Mutating a minibinder against a Nocardiopsis Rhs protein

The binder covers a surface of strands, loops and a short helix on the type IV secretion protein Rhs from Nocardiopsis. Exposed aromatic rings lie beside a stretch of charged side chains. All structures and binding changes here are computational predictions, not observations.

Target: MDGDRPYWGFLATAEDGGRTRVRSVLDGREEGPVWGSESSGELVLQGMLHHAYDQVGPWHEWDGTDHLLSETSYDALGNRITDRRLDDAGNVAHEERYDPVRLWRAPDTGEDRPAPWLWF

Starting binder: PKARVRAAVDELKSLLRNSDDPDEIAAAASVLLAALEVFAGSLEPVDRSTLEQLIPYMRNLRRAGAKSGFTRSDRRKLRKAAFFIEARFLPN

Computed backbone of the complex, before any changes:
């Protein structure tokens, strides 16, 4: 990495239970892949961050033994769409769907845009 | 009604900074949402439409957080919403 380039890298943090979470950093902002692992190295978390909208797309959690525990879906603007929890057999045991959140429609122009509160 | 929104915003911001209890945060969000529904009825159409679009966004965050806990991202989103409300509707 050249000294004149923006910081690019990963931010690793320790979490309860000996877990590690890694976040991607672009230009000093959290952006890109996120993953978490047990102290043993097993994957327990996977997702994607957007610098303005935070969580986007699908997010997955595992129990550390390759069994998927949950999946949470976010749209491209960070709105939560569904939560799923899976049982030991891998079937969806519980699912919640959230009320649709449309693109913010600017009241003065009628144009659909990312919501103004996302930039605060 | 404006005063109620201001009080609810202040309380939510304080709890987002100082509390890890999802029930406290969810309760504060509920108070703010109720105050916003009343306050929105007193606003011009443009401003009312803005709050009416914000309310379901915050309601979804409260519901998810009350069930599963508020993640760092959930808290950040609620904080941004609270600051937006303050800046747009509660200027000093």

The 92-residue binder meets the target through helices 3 and 4. Each step mutates the parent sequence, the best design so far, and is compared with it.

Step 1 brings L54I, N60S and K77M, which make for a far worse predicted binder. In the parent, L54 rests on target W117, while N60 and K77 hydrogen-bond to the target backbone at D99 and G78. Serine is shorter than asparagine and methionine lacks lysine's amine, so both bonds may suffer. The variant cannot be reliably placed on the target.

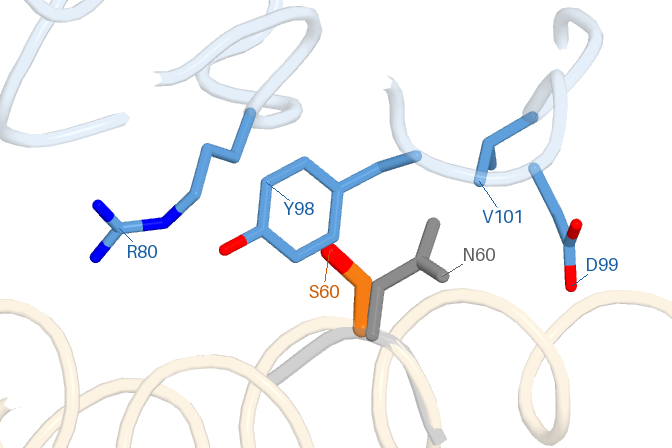
N60S overlaid on the parent pose near target R80, Y98, D99 and V101, with the old side chain gray, the new one orange and target residues blue. Dashes in these pictures mark polar contacts in a single prediction; the description keeps to bonds found in a majority of the models.

In step 2, L54W, A64Q and F83K make the predicted interaction much weaker, again with no dependable pose. Larger side chains may crowd the spots where L54 meets target W117 and A64 meets target R80 and Y98. Lysine also replaces a ring that lay against target F120.

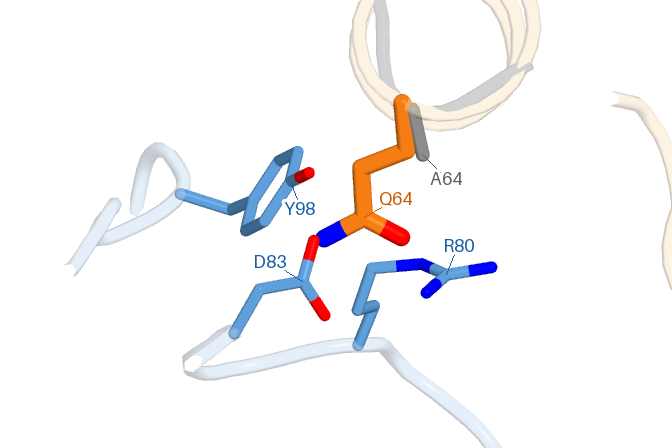
A64Q overlaid on the parent pose near target R80, D83 and Y98.

With S49I, A64Y and K80H in step 3, one would expect weaker binding. I49 loses serine's contact with target P107, while Y64 and H80 keep their predecessors' partners and H80 adds target W119. Elsewhere, Q53 loses its hydrogen bond to the target's R105 backbone and D74 its salt bridge to target R80, perhaps because bulkier residues shift the fit.

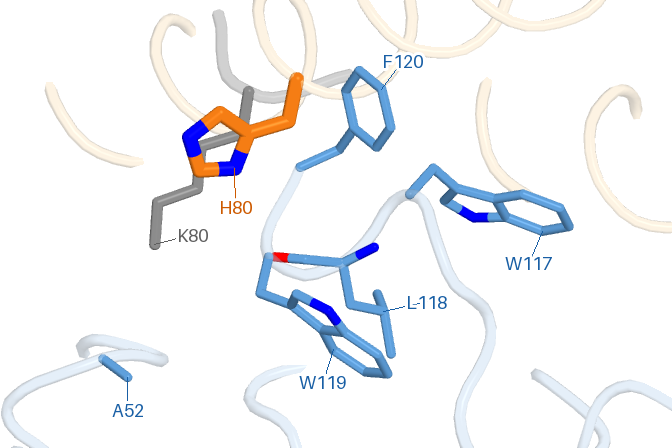
K80H beside target W117, L118, W119 and F120.

Step 4 tries N60T, K67E and R76E, making a far worse predicted binder with no trustworthy pose. K67 and R76 pair with target E96 and D54 in the parent, so reversing their charges probably turns attraction into repulsion. Threonine may also miss the backbone bond that N60 makes to target D99.

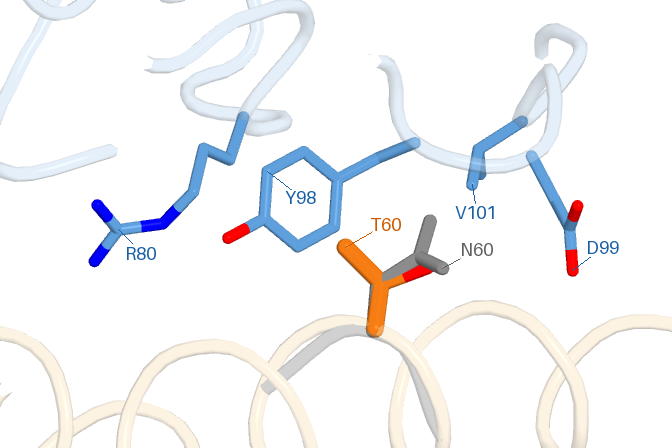
N60T overlaid on the parent pose near target R80, Y98, D99 and V101.

In step 5, V46I, R72L and R76S weaken the modelled interaction. I46 stays on target P107, but replacing the arginines removes salt bridges to target E30 and D54. K80 pairs with target D54 instead and gives up its bond to the target's L118 backbone, apparently a poor trade.

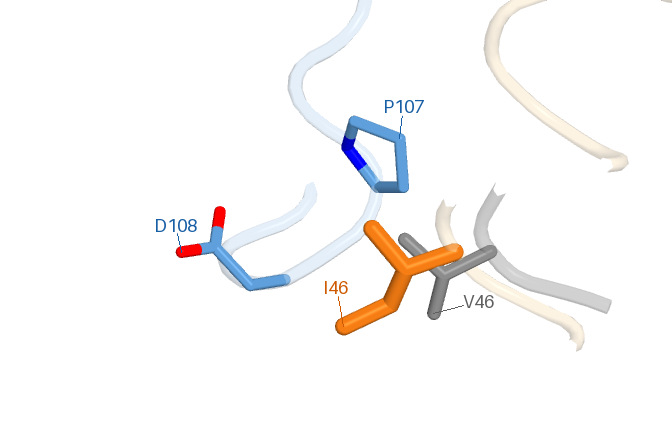
V46I beside target P107 and D108.

The step 6 variant, N60H with R63Q, is expected to bind more tightly. Position 60, in helix 3, moves from target Y98 and D99 to N79, R80 and V101, hydrogen-bonding to the R80 backbone. Histidine's flat, polar ring plausibly suits this mixed surface. Q63 still touches target Y98 but loses arginine's bond to the target's R97 backbone, while S68 gains hydrogen bonds to target D83 and Y98. Both mutations enter the parent sequence.

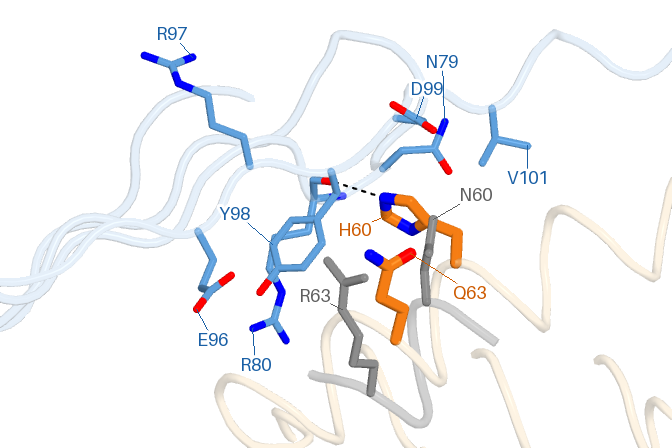
N60H and R63Q among target N79, R80, R97, Y98, D99 and V101.

Step 7 combines V46I, G69P and A87G into a far worse predicted binder. I46 again holds target P107. The backbone of G69, in the loop between helices 3 and 4, hydrogen-bonds to target R80, and the bond disappears with proline, which may distort the turn. S68 loses its bond to target Y98, and G87 lacks the methyl that touched target F120.

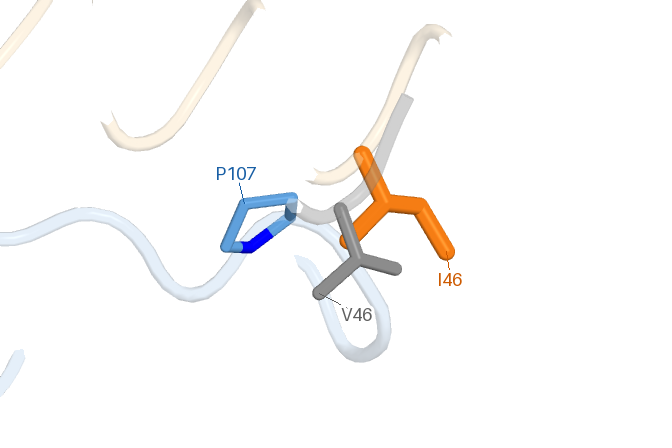
V46I beside target P107.

In step 8, L54A and F83L make the predicted interaction much weaker and leave the pose uncertain. Both shrink hydrophobic side chains that meet target rings, W117 and F120 respectively. Isoleucine, tryptophan and alanine at binder position 54 have all fared badly, hinting that leucine's shape matters, though none is tested alone.

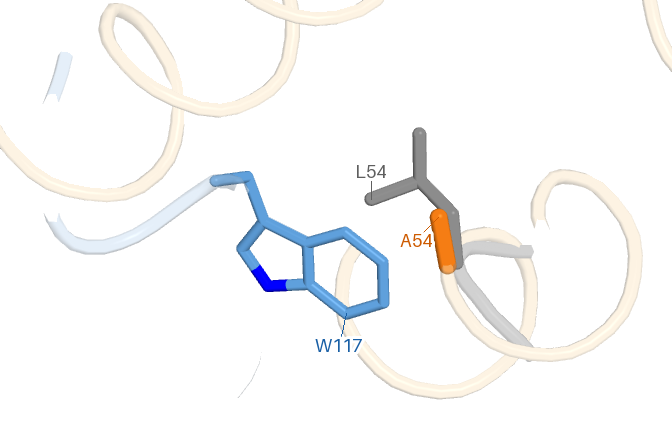
L54A overlaid on the parent pose near target W117.

One would expect tighter binding from step 9's S49D, Q63R and D74E. D49 stays against target P107, and the restored R63 regains its bond to the target's R97 backbone. E74 keeps the salt bridge to target R80 with a longer reach, though S73 loses its hydrogen bond to target D54. All three are carried forward. The arginine's return suggests that H60 drove the gain in step 6.

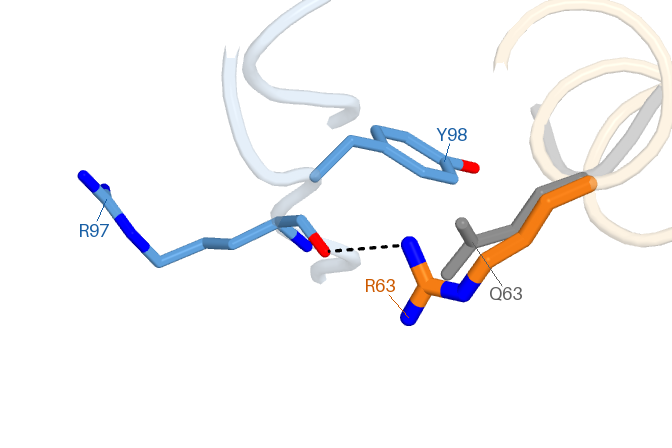
Q63R beside target R97 and Y98.

Step 10 pairs D10R with R72E, making a worse predicted binder. Position 10, in helix 1, is off the interface. R72 sits near the like-charged target R21, so glutamate might seem a natural partner, but E72 forms no lasting contact. The contacts do not explain the loss.

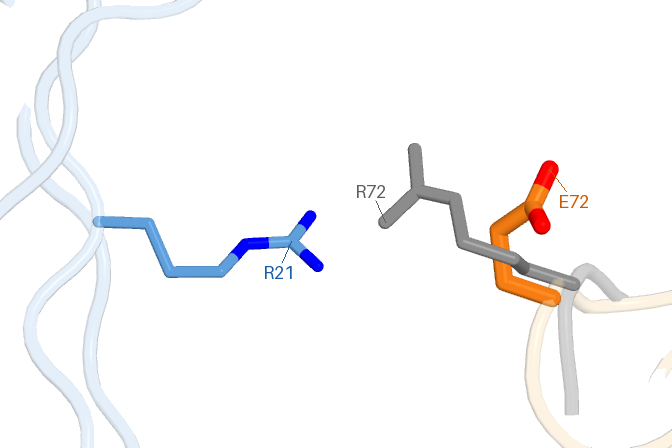
R72E near target R21.

In step 11, D49E, Y57F and H60S greatly weaken the modelled interaction, and no reliable pose emerges. Serine probably cannot span the target's N79, Y98 and V101 as H60 does while bonding to the target backbone. The other mutations lengthen the acid beside target P107 and remove the hydroxyl from the ring on target W117.

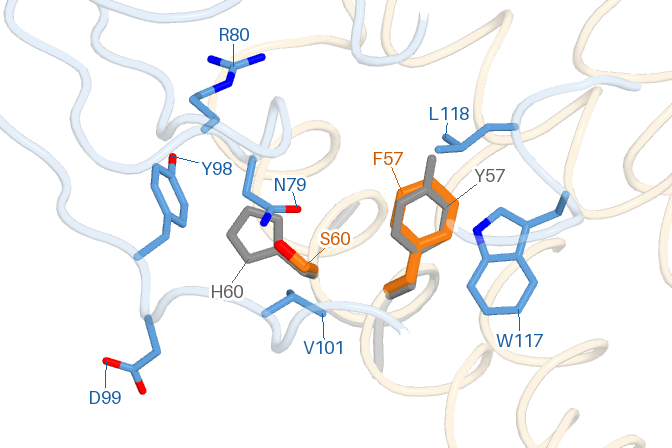
H60S and Y57F overlaid on the parent pose near target N79, R80, Y98, V101 and W117.

Step 12's variant, with R17K, R62H and F83N, is expected to bind more tightly. Positions 17 and 62 have no steady target partner before or after, and N83 only grazes the target F120 that phenylalanine lay against. The contacts offer no reason for the gain, but a ring at binder position 83 appears dispensable. All three join the parent sequence.

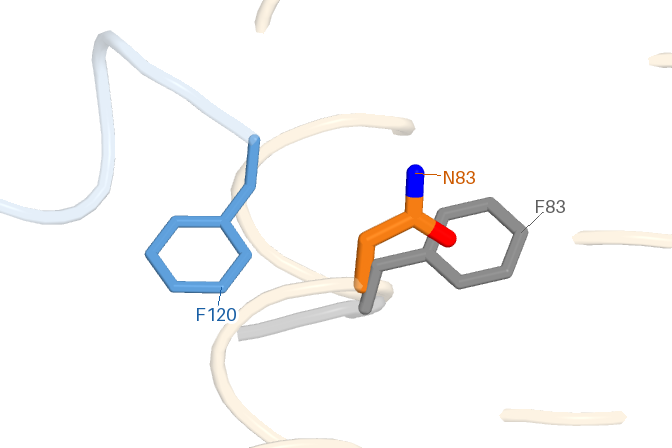
F83N beside target F120.

Step 13 introduces Q53S, Y57L and N83I, which make for a far worse predicted binder. The short S53 hardly reaches target W104 and loses glutamine's bond to the target's R105 backbone. L57 still meets target W117 and adds A115, while I83 only brushes target F120. V46 and D49 leave target P107, suggesting that helix 3 shifts.

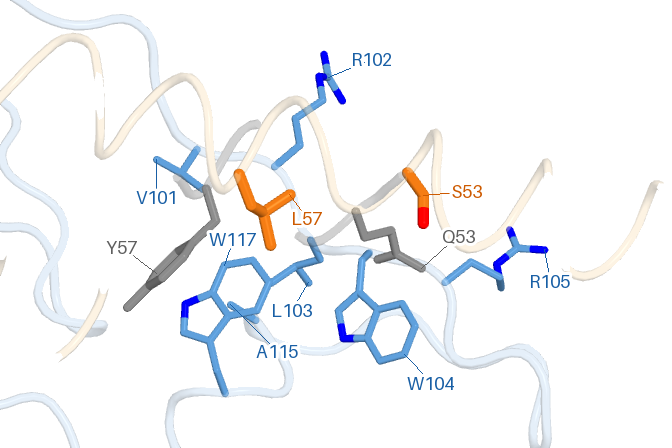
Y57L and Q53S near target W104, R105, A115 and W117.

In step 14, D10R and L33I leave the predicted interaction about as strong as before, and the parent stays. Both positions, in helices 1 and 2, are clear of the target. This makes R72E the likelier cause of the loss in step 10.

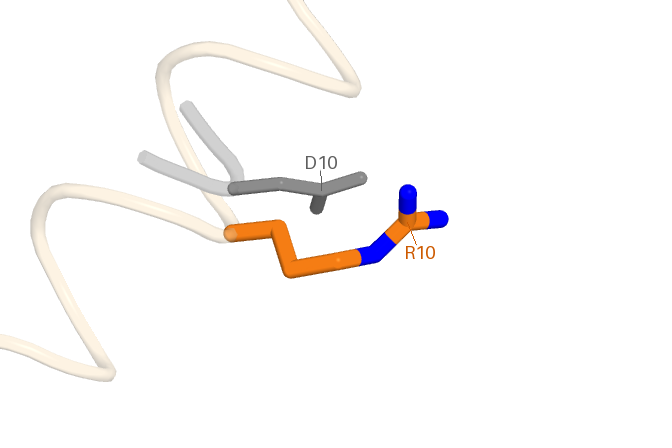
D10R, with no target residue close enough to draw.

With D49P, P56E and R76K in step 15, one would expect weaker binding. P49 still touches target P107, E56 remains at the fringe of target V101, and K76 keeps the salt bridge to target D54. However, V46 and T50 lose target P107 and W104, perhaps because moving a proline within helix 3 changes its shape.

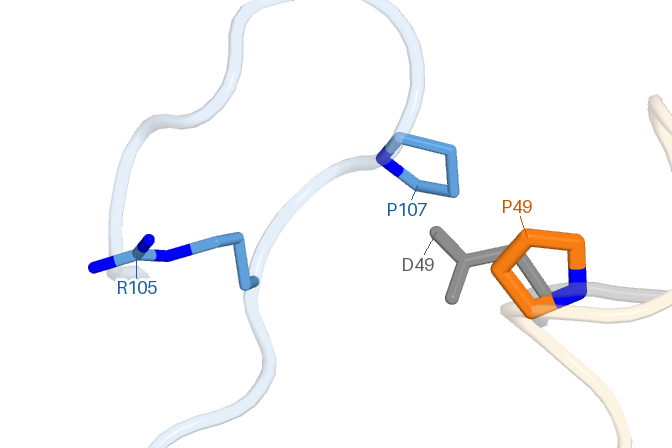
D49P beside target R105 and P107.

Step 16 tries D49E, L54F and S73T, giving a far worse predicted binder. E49 and F54 keep target P107 and W117, and T73 stays by target D54 while hydrogen-bonding to Q55. K67 loses target Y98, but such modest changes hardly explain the drop. Another replacement of L54 fares badly, though D49E also appeared in step 11.

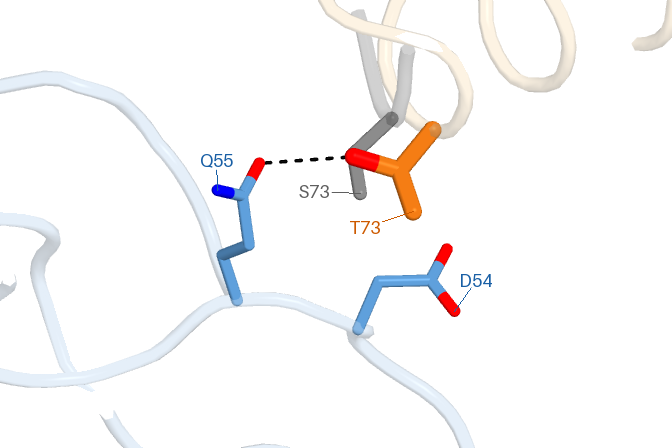
S73T beside target D54 and Q55.

In step 17, T50L and K80M make the modelled interaction much weaker. L50 stays on target W104. M80 lies against target L118 and F120 but has no amine to bond to the L118 backbone, and T71 and S73 lose target Q55. Hydrophobic contact seems a poor substitute for the polar groups here.

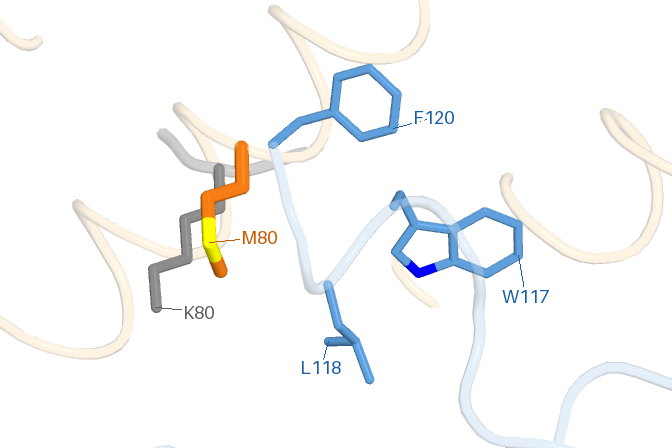
K80M beside target W117, L118 and F120.

The best design is that of step 12, predicted to bind far better than the start. It carries R17K, S49D, N60H, R62H, D74E and F83N.

Final binder: PKARVRAAVDELKSLLKNSDDPDEIAAAASVLLAALEVFAGSLEPVDRDTLEQLIPYMRHLHRAGAKSGFTRSERRKLRKAANFIEARFLPN

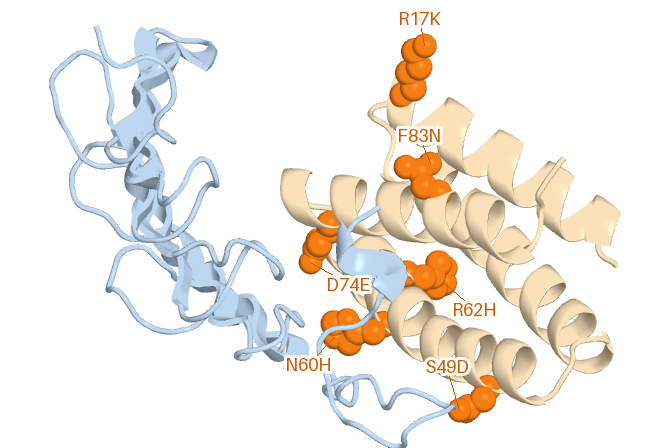
The final complex, with the target pale blue, the binder pale orange and side chains that differ from the start as orange spheres.

The predictions favor a binder that covers the target's rings with well-fitted side chains: L54 and Y57 on target W117, F84 and A87 on target F120, a small A64 on target Y98, and T50 and Q53 on target W104. They also favor polar groups that reach the target backbone: Q53 to R105, H60 to R80, K77 to Y53 and G78, and K80 to L118. Binder position 74 suits an acid facing target R80, while positions 67 and 76 suit bases facing target E96 and D54. Position 83 can be polar.

The predictions disfavor replacing binder L54 or R72, putting serine or threonine at 60 or proline at 69, reversing the charges at 67 and 76, and trading the lysines at 77 and 80 for methionine. Every step changes several residues together, so each preference is an inference.